# Designing a nanobody against a type III secretion protein

The target is a type III secretion protein from Enterobacterales, possibly a single domain of it: MKLPDSLAALESVHVVKMRSDRLILDVAEQRAWCSCFPQGVCIAMDTGLTVSDVDWLQRVCLWFASVPTCVNDSLLVESERLFLLRLNRTTFSTQEWEASLSKQQDIADWLIRFGEKSGLLLHPHSGA

The starting nanobody, numbered sequentially along its chain: QVQLVESGGGLAQAGGSLRLSCAASGRTEDIYIMAWFRQPPGKEREFVAAGNVRRGTTYYADSVKGRFTISRDNAKNTVYLQMNSLKPEDTAVYYCAALVGFGVYDEGKYDYWGQGTQVTVSS

Computed backbone of the complex, before any changes:
């Protein structure tokens, strides 16, 4: 598996390891994985949040559902860790990739603050 | 590449303590998780403890919770396993491992392994 050339061209993107099913990346200090599908390229950013129980996860999901500018983003639990997934088009330009990753990082930052504070944070979309 | 070197193994009495060290060298910036696995005599290797080097999150097997503590010295790229209240069933070869990606509990996902250090706990 190989990154699209337009994604690989970003200075903030570094491939850490290649695996058969996934690439391990750093995106501006954020550890992530990448998978390519026929429909697009999935970037999964590790939030660092551990899923502590069902009630906590429900609160996080309800908060996430309240974000009105959520574009192609979803939450994934893998090995008790919460990832923020974003599906991107394989045909994105370098500028489109930069904008998409920047927005995903902003949402991840708000999600991390919400998860640590258990629902005290404001909605992350308010400056987009 | 990353190289891992364990130290601190040896003989202990039941109820005693040992502290294992694992020093990482090479491209240590690639490491996301550092972990300890152990292989008891005649058994399969099993997860013991892990720590996320960027976020500080720690993980423990149920059998060692409350007795073992994982910690890290970031300046030295070294992880420690403090083993207290040792039991004879803790006897094993202890391996340090480093994970670049994800899957903390899955030994098949780990990218780098040390040579192992023997821990023997007598009754």
């Amino acid at each position: 598996m190989k990154l699209p050339d337009s994604l690989a061209a970003l200075e903030s993107v570094h491939v850490v390891k290649m695996r058969s099913d996934r690439l391990i990346l750093d995106v501006a200090e954020q550890r992530a994985w990448c998978s390519c599908f026929p429909q697009g390229v999935c970037i999964a950013m590790d939030t660092g949040l551990t899923v502590s129980d069902v009630d906590w996860l429900q609160r996080v999901c309800l908060w996430f559902a309240s974000v009105p500018t959520c574009v192609n983003d979803s939450l994934l639990v893998e090995s008790e860790r919460l990832f923020l997934l974003r599906l991107n088009r394989t045909t994105f330009s370098t500028q489109e990739w930069e904008a998409s990753l920047s927005k995903q990082q902003d949402i991840a930052d708000w999600l991390i603050r919400f998860g640590e504070k258990s629902g005290l944070l404001l909605h992350p979309h308010s400056g987009a | 590449q990353v190289q891992l070197v364990e130290s601190g193994g040896g003989l202990a009495q039941a109820g005693g303590s040992l502290r294992l060290s694992c020093a990482a060298s090479g491209r240590t910036e690639d490491i996301y998780i550092m972990a300890w696995f152990r292989q008891p005599p005649g058994k399969e290797r099993e997860f013991v403890a892990a720590g996320n080097v960027r976020r500080g999150t720690t993980y423990y097997a149920d059998s060692v919770k409350g007795r073992f503590t994982i910690s890290r010295d970031n300046a030295k790229n070294t992880v420690y396993l403090q083993m207290n209240s040792l039991k004879p069933e803790d006897t094993a070869v202890y391996y340090c491992a480093a994970l670049v990606g994800f899957g903390v509990y899955d030994e098949g996902k780990y990218d780098y392994w040390g040579q192992g250090t023997q821990v023997t706990v007598s009754s």

All structures and binding effects described here are computed predictions, not measurements.

## 1. R54F

Arg54, in the binder's CDR2, forms a salt bridge with target Asp26 and hydrogen-bonds to the backbone of target Glu29, despite lying near the target's positively charged Arg31. The calculation strongly disfavors the mutant and finds no reliable pose. Phenylalanine can make neither polar interaction, which probably costs an anchor.

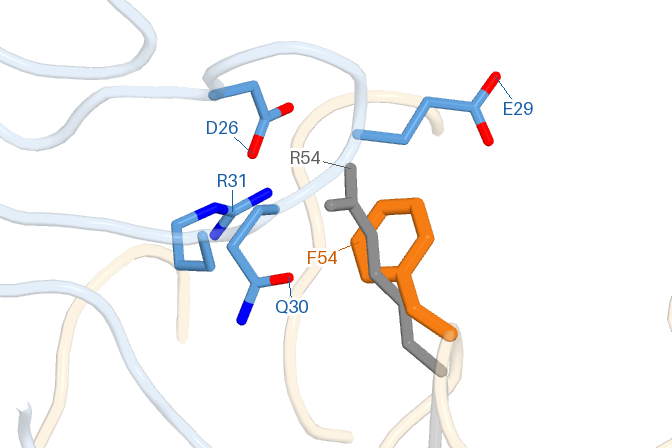
R54F beside target Asp26, Glu29 and Arg31, with the old side chain gray, the new one orange and target residues blue. These views use one predicted model apiece and draw its polar contacts as dashes; the discussion ignores those that don't recur across predictions.

## 2. R54L+Y59R+V100F+F102A

Besides Arg54, this changes Tyr59, which hydrogen-bonds to target Arg81, and two CDR3 residues. Val100 rests on target Val16, Lys17 and Ile24, while Phe102 nestles among target Ile24, Arg31, Ala32, Trp33, Asp46 and Phe83. The combination is strongly disfavored, and its placement is uncertain. Removing the Phe102 ring is one plausible cause among several.

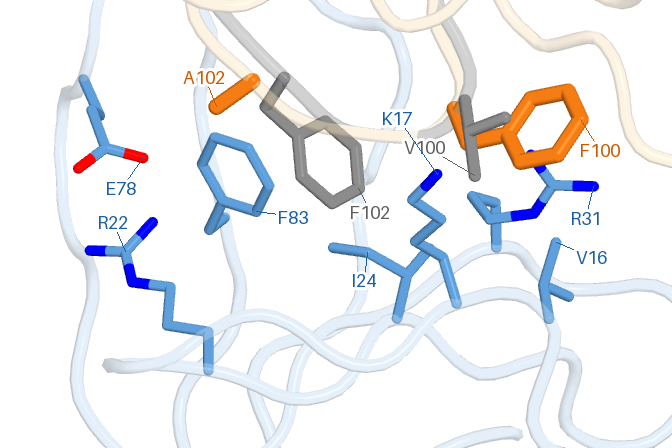
F102A and V100F overlaid on the earlier pose, near target Val16, Ile24 and Phe83.

## 3. D30N+G101E

Asp30 in CDR1 lies against target Val16 and makes a backbone hydrogen bond to target Arg31; Gly101 in CDR3 grazes target Ile24. The calculation strongly disfavors this pair. No dependable pose emerges. Glutamate may not fit where glycine sat, but the substitutions cannot be judged separately.

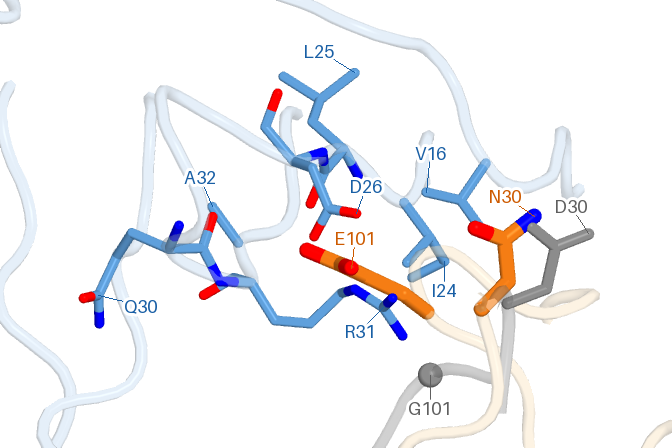
D30N and G101E overlaid on the earlier pose, near target Val16, Ile24 and Arg31.

## 4. L99N+G103L

Both CDR3 residues make only glancing contact, Leu99 with target Arg19 and Gly103 with target Ser79. This mutant is strongly disfavored and cannot be placed with confidence. Such light contacts explain little, though the loop may need glycine's flexibility.

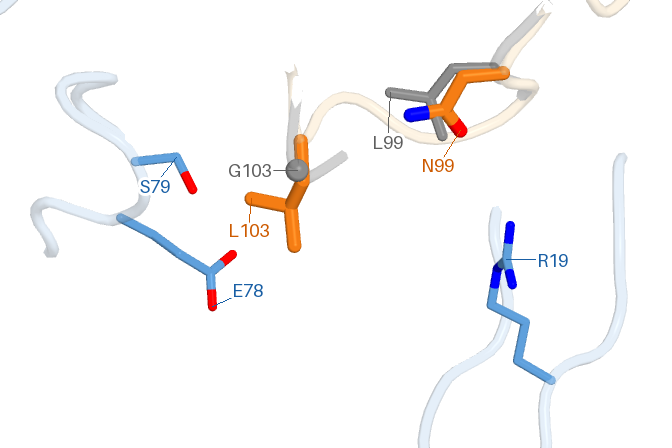
G103L and L99N overlaid on the earlier pose, near target Arg19, Glu78 and Ser79.

## 5. E29Y+D111Y

The binder's Glu29 makes a backbone hydrogen bond to target Arg31, and its Asp111 forms salt bridges with target Lys17 and Arg19. The double tyrosine mutant is strongly disfavored, with no trustworthy pose. Losing negative charge opposite a basic patch is a likely contributor.

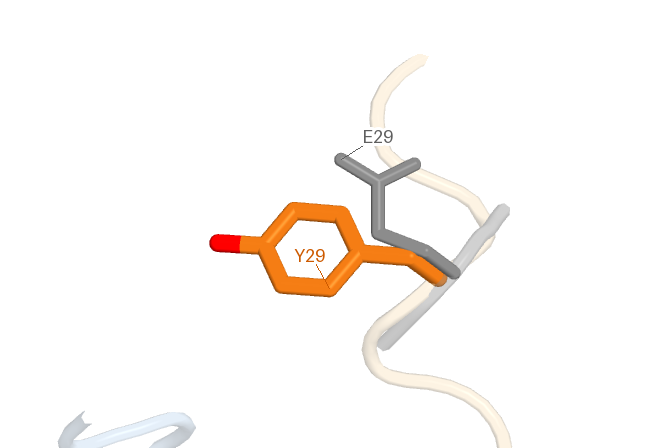
E29Y overlaid on the earlier pose, with no target residue close enough to draw.

## 6. Y105H

Tyr105 in CDR3 just brushes target Glu80. The calculation strongly disfavors histidine here and yields no convincing pose. The contacts do not explain so large an effect.

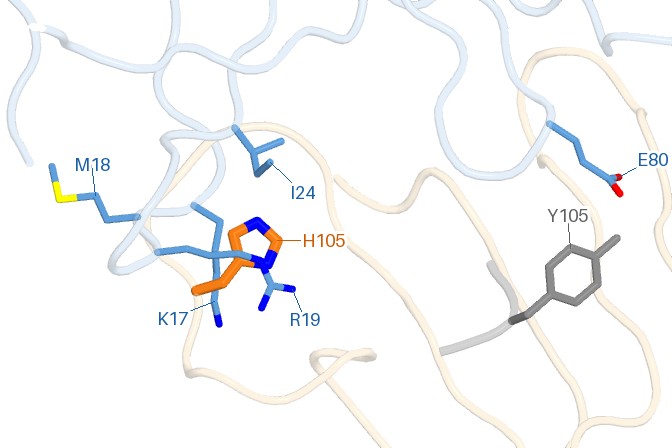
Y105H overlaid on the earlier pose, near target Lys17, Arg19 and Glu80.

## 7. Y32H+K109Y

Tyr32 in CDR1 packs against target Arg31 and Asp46, hydrogen-bonding to the latter. Lys109 in CDR3 makes a backbone hydrogen bond to target Arg19. Together the substitutions are strongly disfavored. The pose is unresolved, and either could be responsible.

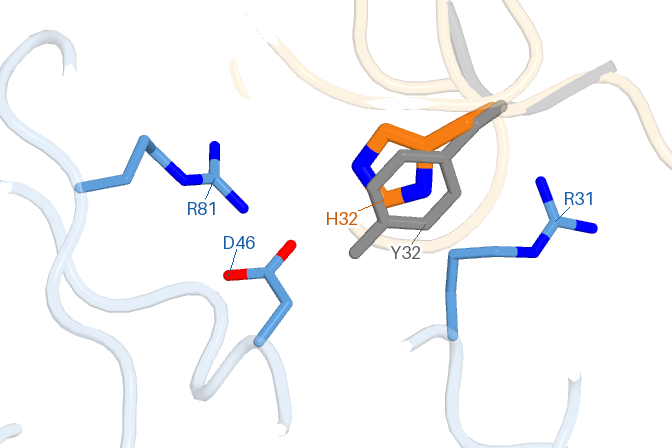
Y32H overlaid on the earlier pose, near target Arg31, Asp46 and Arg81.

## 8. Y32H

Now only Tyr32, the partner of target Arg31 and Asp46, changes. The mutant is disfavored, less severely than with K109Y, which suggests that both substitutions hurt. The pose remains uncertain, but the shorter histidine may fail to reach Asp46.

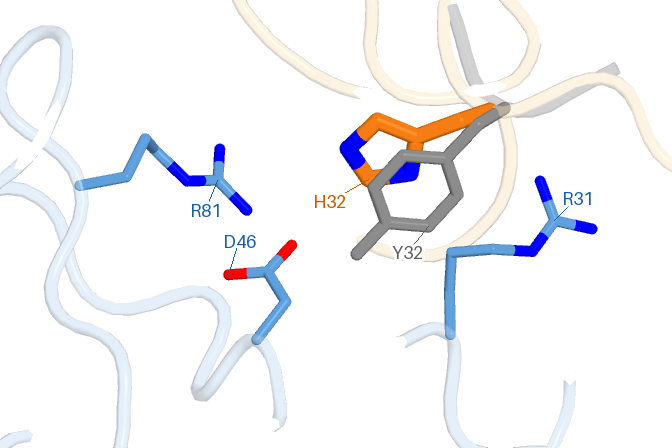
Y32H alone overlaid on the earlier pose, near target Arg31, Asp46 and Arg81.

## 9. L99D

Leu99 sits at the edge of target Arg19, hardly in contact. Aspartate is favored by the calculation, and this mutant replaces the starting design as the incumbent. Asp99 forms a salt bridge with Arg19. The likely benefit is a complementary charge where a hydrophobic side chain had little to do.

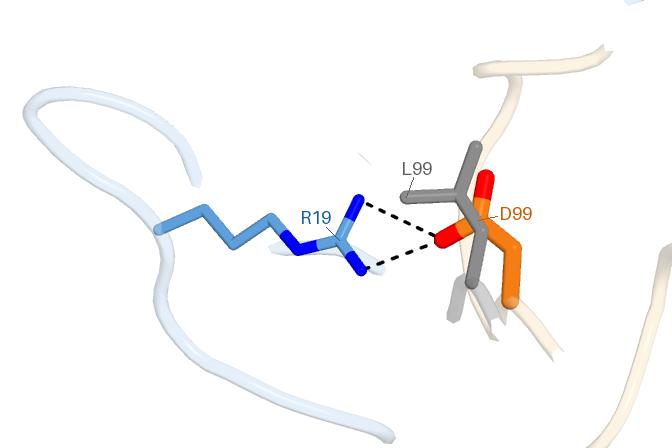
L99D beside target Arg19.

## 10. R54Y+R55K+V100Q+Y105N

In the incumbent, Arg54 still pairs with target Asp26. Arg55 hydrogen-bonds to target Gln30 and the Asp46 backbone, Val100 rests on target Val16 and Lys17, and Tyr105 skims target Glu80. The calculation strongly disfavors the set, leaving no credible pose. The Asp26 salt bridge is again forfeited, though any of the substitutions could contribute.

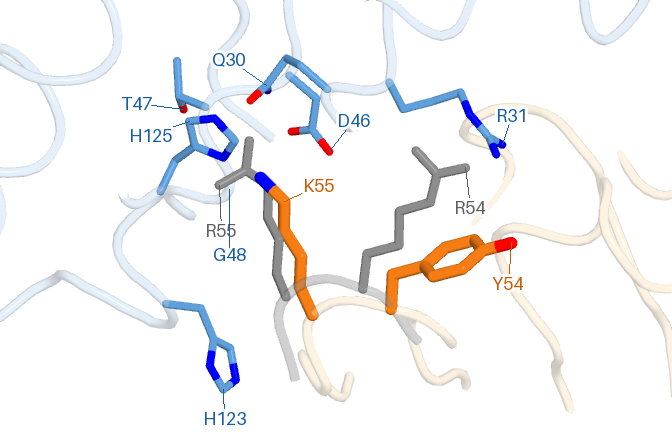
R55K and R54Y near target Gln30, Arg31, Asp46 and Gly48.

## 11. R54F+T57F

This mutant changes Arg54, the partner of target Asp26, along with Thr57, a CDR2 residue lightly touching target Gly48. It is strongly disfavored. Phe57 packs against target Arg81, but Phe54 finds no lasting contact, and the binder's Tyr32 stops packing on target Asp46. The added packing apparently cannot offset the losses.

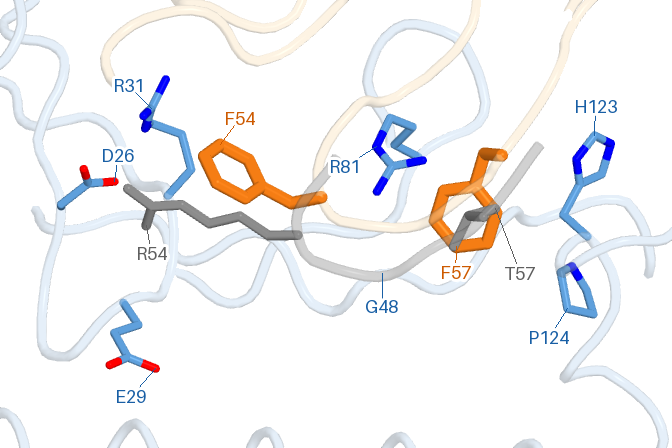
T57F and R54F near target Asp26, Arg31, Gly48 and Arg81.

## 12. N52I+R54F

Asn52 in CDR2 makes marginal contact with target Asp46, and here it changes together with Arg54, which bridges to target Asp26. The calculation strongly disfavors the result. Ile52 settles against target Arg81, while Phe54 merely grazes target Arg31. The binder's Tyr32 loses its packing and Arg55 its hydrogen bond at Asp46, probably compounding the missing salt bridge.

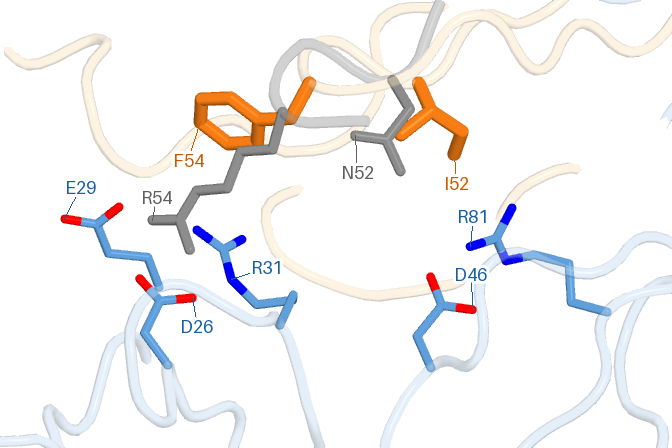
R54F and N52I near target Asp26, Arg31, Asp46 and Arg81.

## 13. N52I

Asn52, at the fringe of target Asp46, now changes alone. The mutant is disfavored, though less than with R54F. Binder Ile52 and Tyr59 both pack against target Arg81, but binder Arg55 also ends up near that arginine. Repulsion may outweigh the packing in this setting.

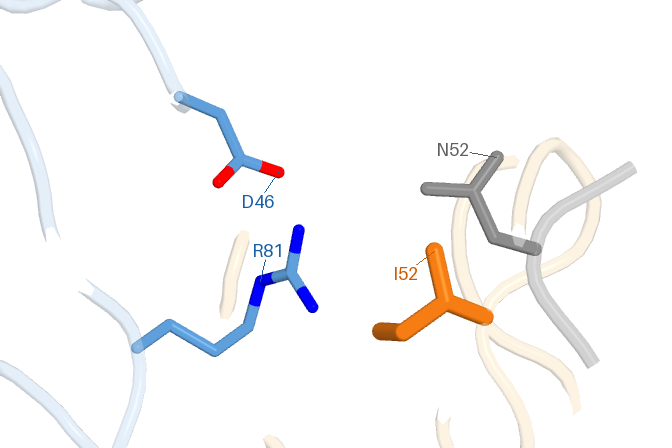
N52I beside target Asp46 and Arg81.

## 14. V53R+R54F+T57F+D111E

Val53 has no persistent target contact, Arg54 pairs with target Asp26, and Thr57 brushes target Gly48. Asp111 bridges to target Lys17 and Arg19. The combination is favored by the calculation and becomes the incumbent, retaining L99D.

CDR2 now engages differently. Phe54 packs on target Gln30, and Phe57 on target Gly48, Leu49 and Glu116. Binder Arg55 trades its hydrogen bond to the target's Asp46 backbone for a salt bridge with target Asp109, and Tyr59 reaches target Gly48 and Thr50. Glu111 preserves the bridges to Lys17 and Arg19, while Arg53 lies near target Arg31.

Since R54F+T57F was strongly disfavored, V53R, D111E or both must change the balance. Arg53 may restore positive charge that the loop needs, but no mutant isolates it.

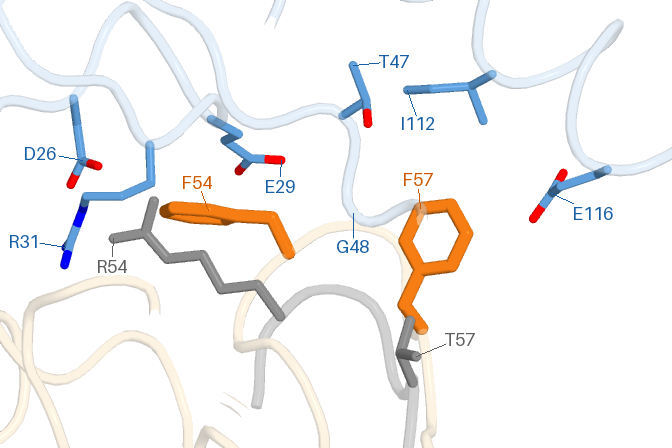
R54F and T57F near target Asp26, Arg31, Gly48, Ile112 and Glu116.

## 15. N52I+Y105S

In the new incumbent, Asn52 lightly touches target Asp46, Gly48 and Arg81, while Tyr105 packs on and hydrogen-bonds to target Thr50. The calculation favors this pair, and both substitutions are carried forward.

Ile52 packs on target Arg81, and Ser105 hydrogen-bonds to target Glu80. Binder Asp30 gains a hydrogen bond to target His14, though Phe57 leaves target Leu49. Perhaps isoleucine is tolerated now that Arg55 pairs with target Asp109, or perhaps serine supplies the whole gain.

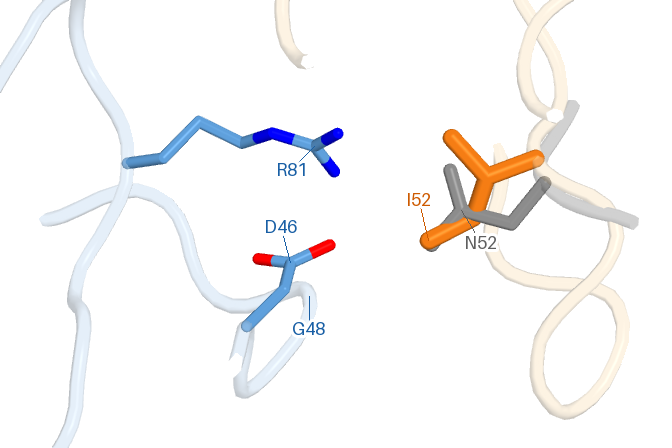
N52I near target Asp46, Gly48 and Arg81.

## 16. D30E

Asp30 hydrogen-bonds to target His14, rests on target Val16 and bonds through the backbone to target Arg31. The calculation is essentially indifferent to glutamate, so the incumbent stays. Glu30 keeps the Val16 and Arg31 contacts but drops the His14 bond, suggesting that this bond matters little.

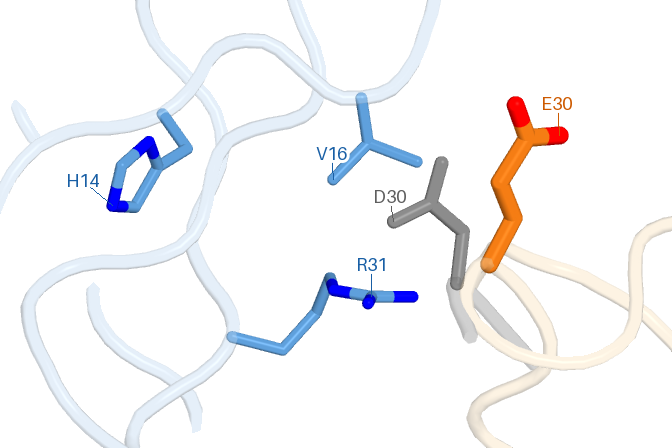
D30E beside target His14, Val16 and Arg31.

## 17. F102L

Phe102 packs among target Arg31, Ala32, Trp33, Asp46 and Phe83, with a backbone hydrogen bond to target Arg81. Leucine is strongly disfavored. It still touches Trp33 and Phe83 and adds a backbone bond to target Ser79, but loses Arg31, Ala32 and Asp46. Binder Tyr59 also loses its bond to Arg81. The smaller side chain probably underfills a site suited to a flat ring.

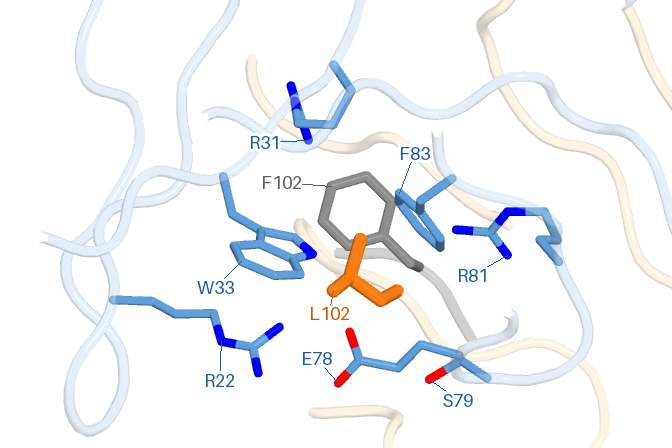
F102L near target Arg31, Trp33, Arg81 and Phe83.

## The best design

Mutant 15 is the overall best, strongly favored over the start and with a confidently predicted interface. It carries N52I+V53R+R54F+T57F+L99D+Y105S+D111E.

Final sequence: QVQLVESGGGLAQAGGSLRLSCAASGRTEDIYIMAWFRQPPGKEREFVAAGIRFRGFTYYADSVKGRFTISRDNAKNTVYLQMNSLKPEDTAVYYCAADVGFGVSDEGKYEYWGQGTQVTVSS

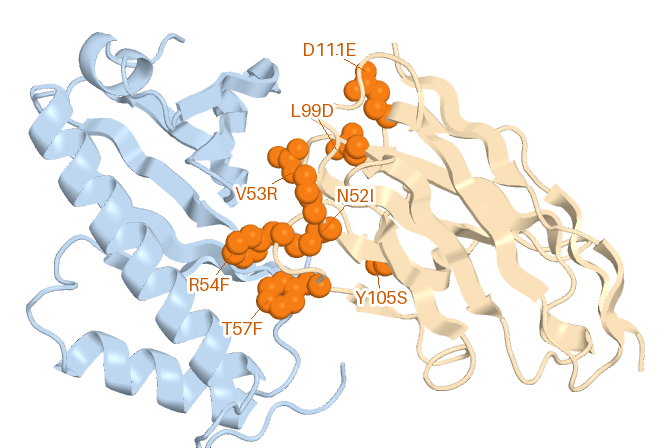
The final complex, with the target pale blue, the binder pale orange and side chains that differ from the start as orange spheres.

## What this target wants from a binder

The predictions favor aromatic anchors: binder Phe102 in the site around target Trp33 and Phe83, and Tyr32 against target Arg31 and Asp46. Binder Asp30 and Val100 add packing on target Val16 and backbone bonds to Arg31, with glutamate equally acceptable at 30.

They also favor acidic side chains at binder positions 99 and 111, facing the target's Lys17 and Arg19 patch. L99D is the one gain traceable to a single substitution.

In CDR2, the favored arrangement combines positive charge with packing. In the final model, Arg53 takes over the salt bridge to target Asp26, and Arg55 pairs with target Asp109. Phe54 and Phe57 pack on target Ile112, while Ile52 and Tyr59 engage target Arg81. In CDR3, the small polar Ser105 meets target Glu80.

The calculations argue against shrinking Phe102, placing histidine at 32 or 105, and removing Arg54 without a neighboring arginine to replace it. Context matters too: R54F and N52I are each disfavored alone, yet both belong to the best predicted design.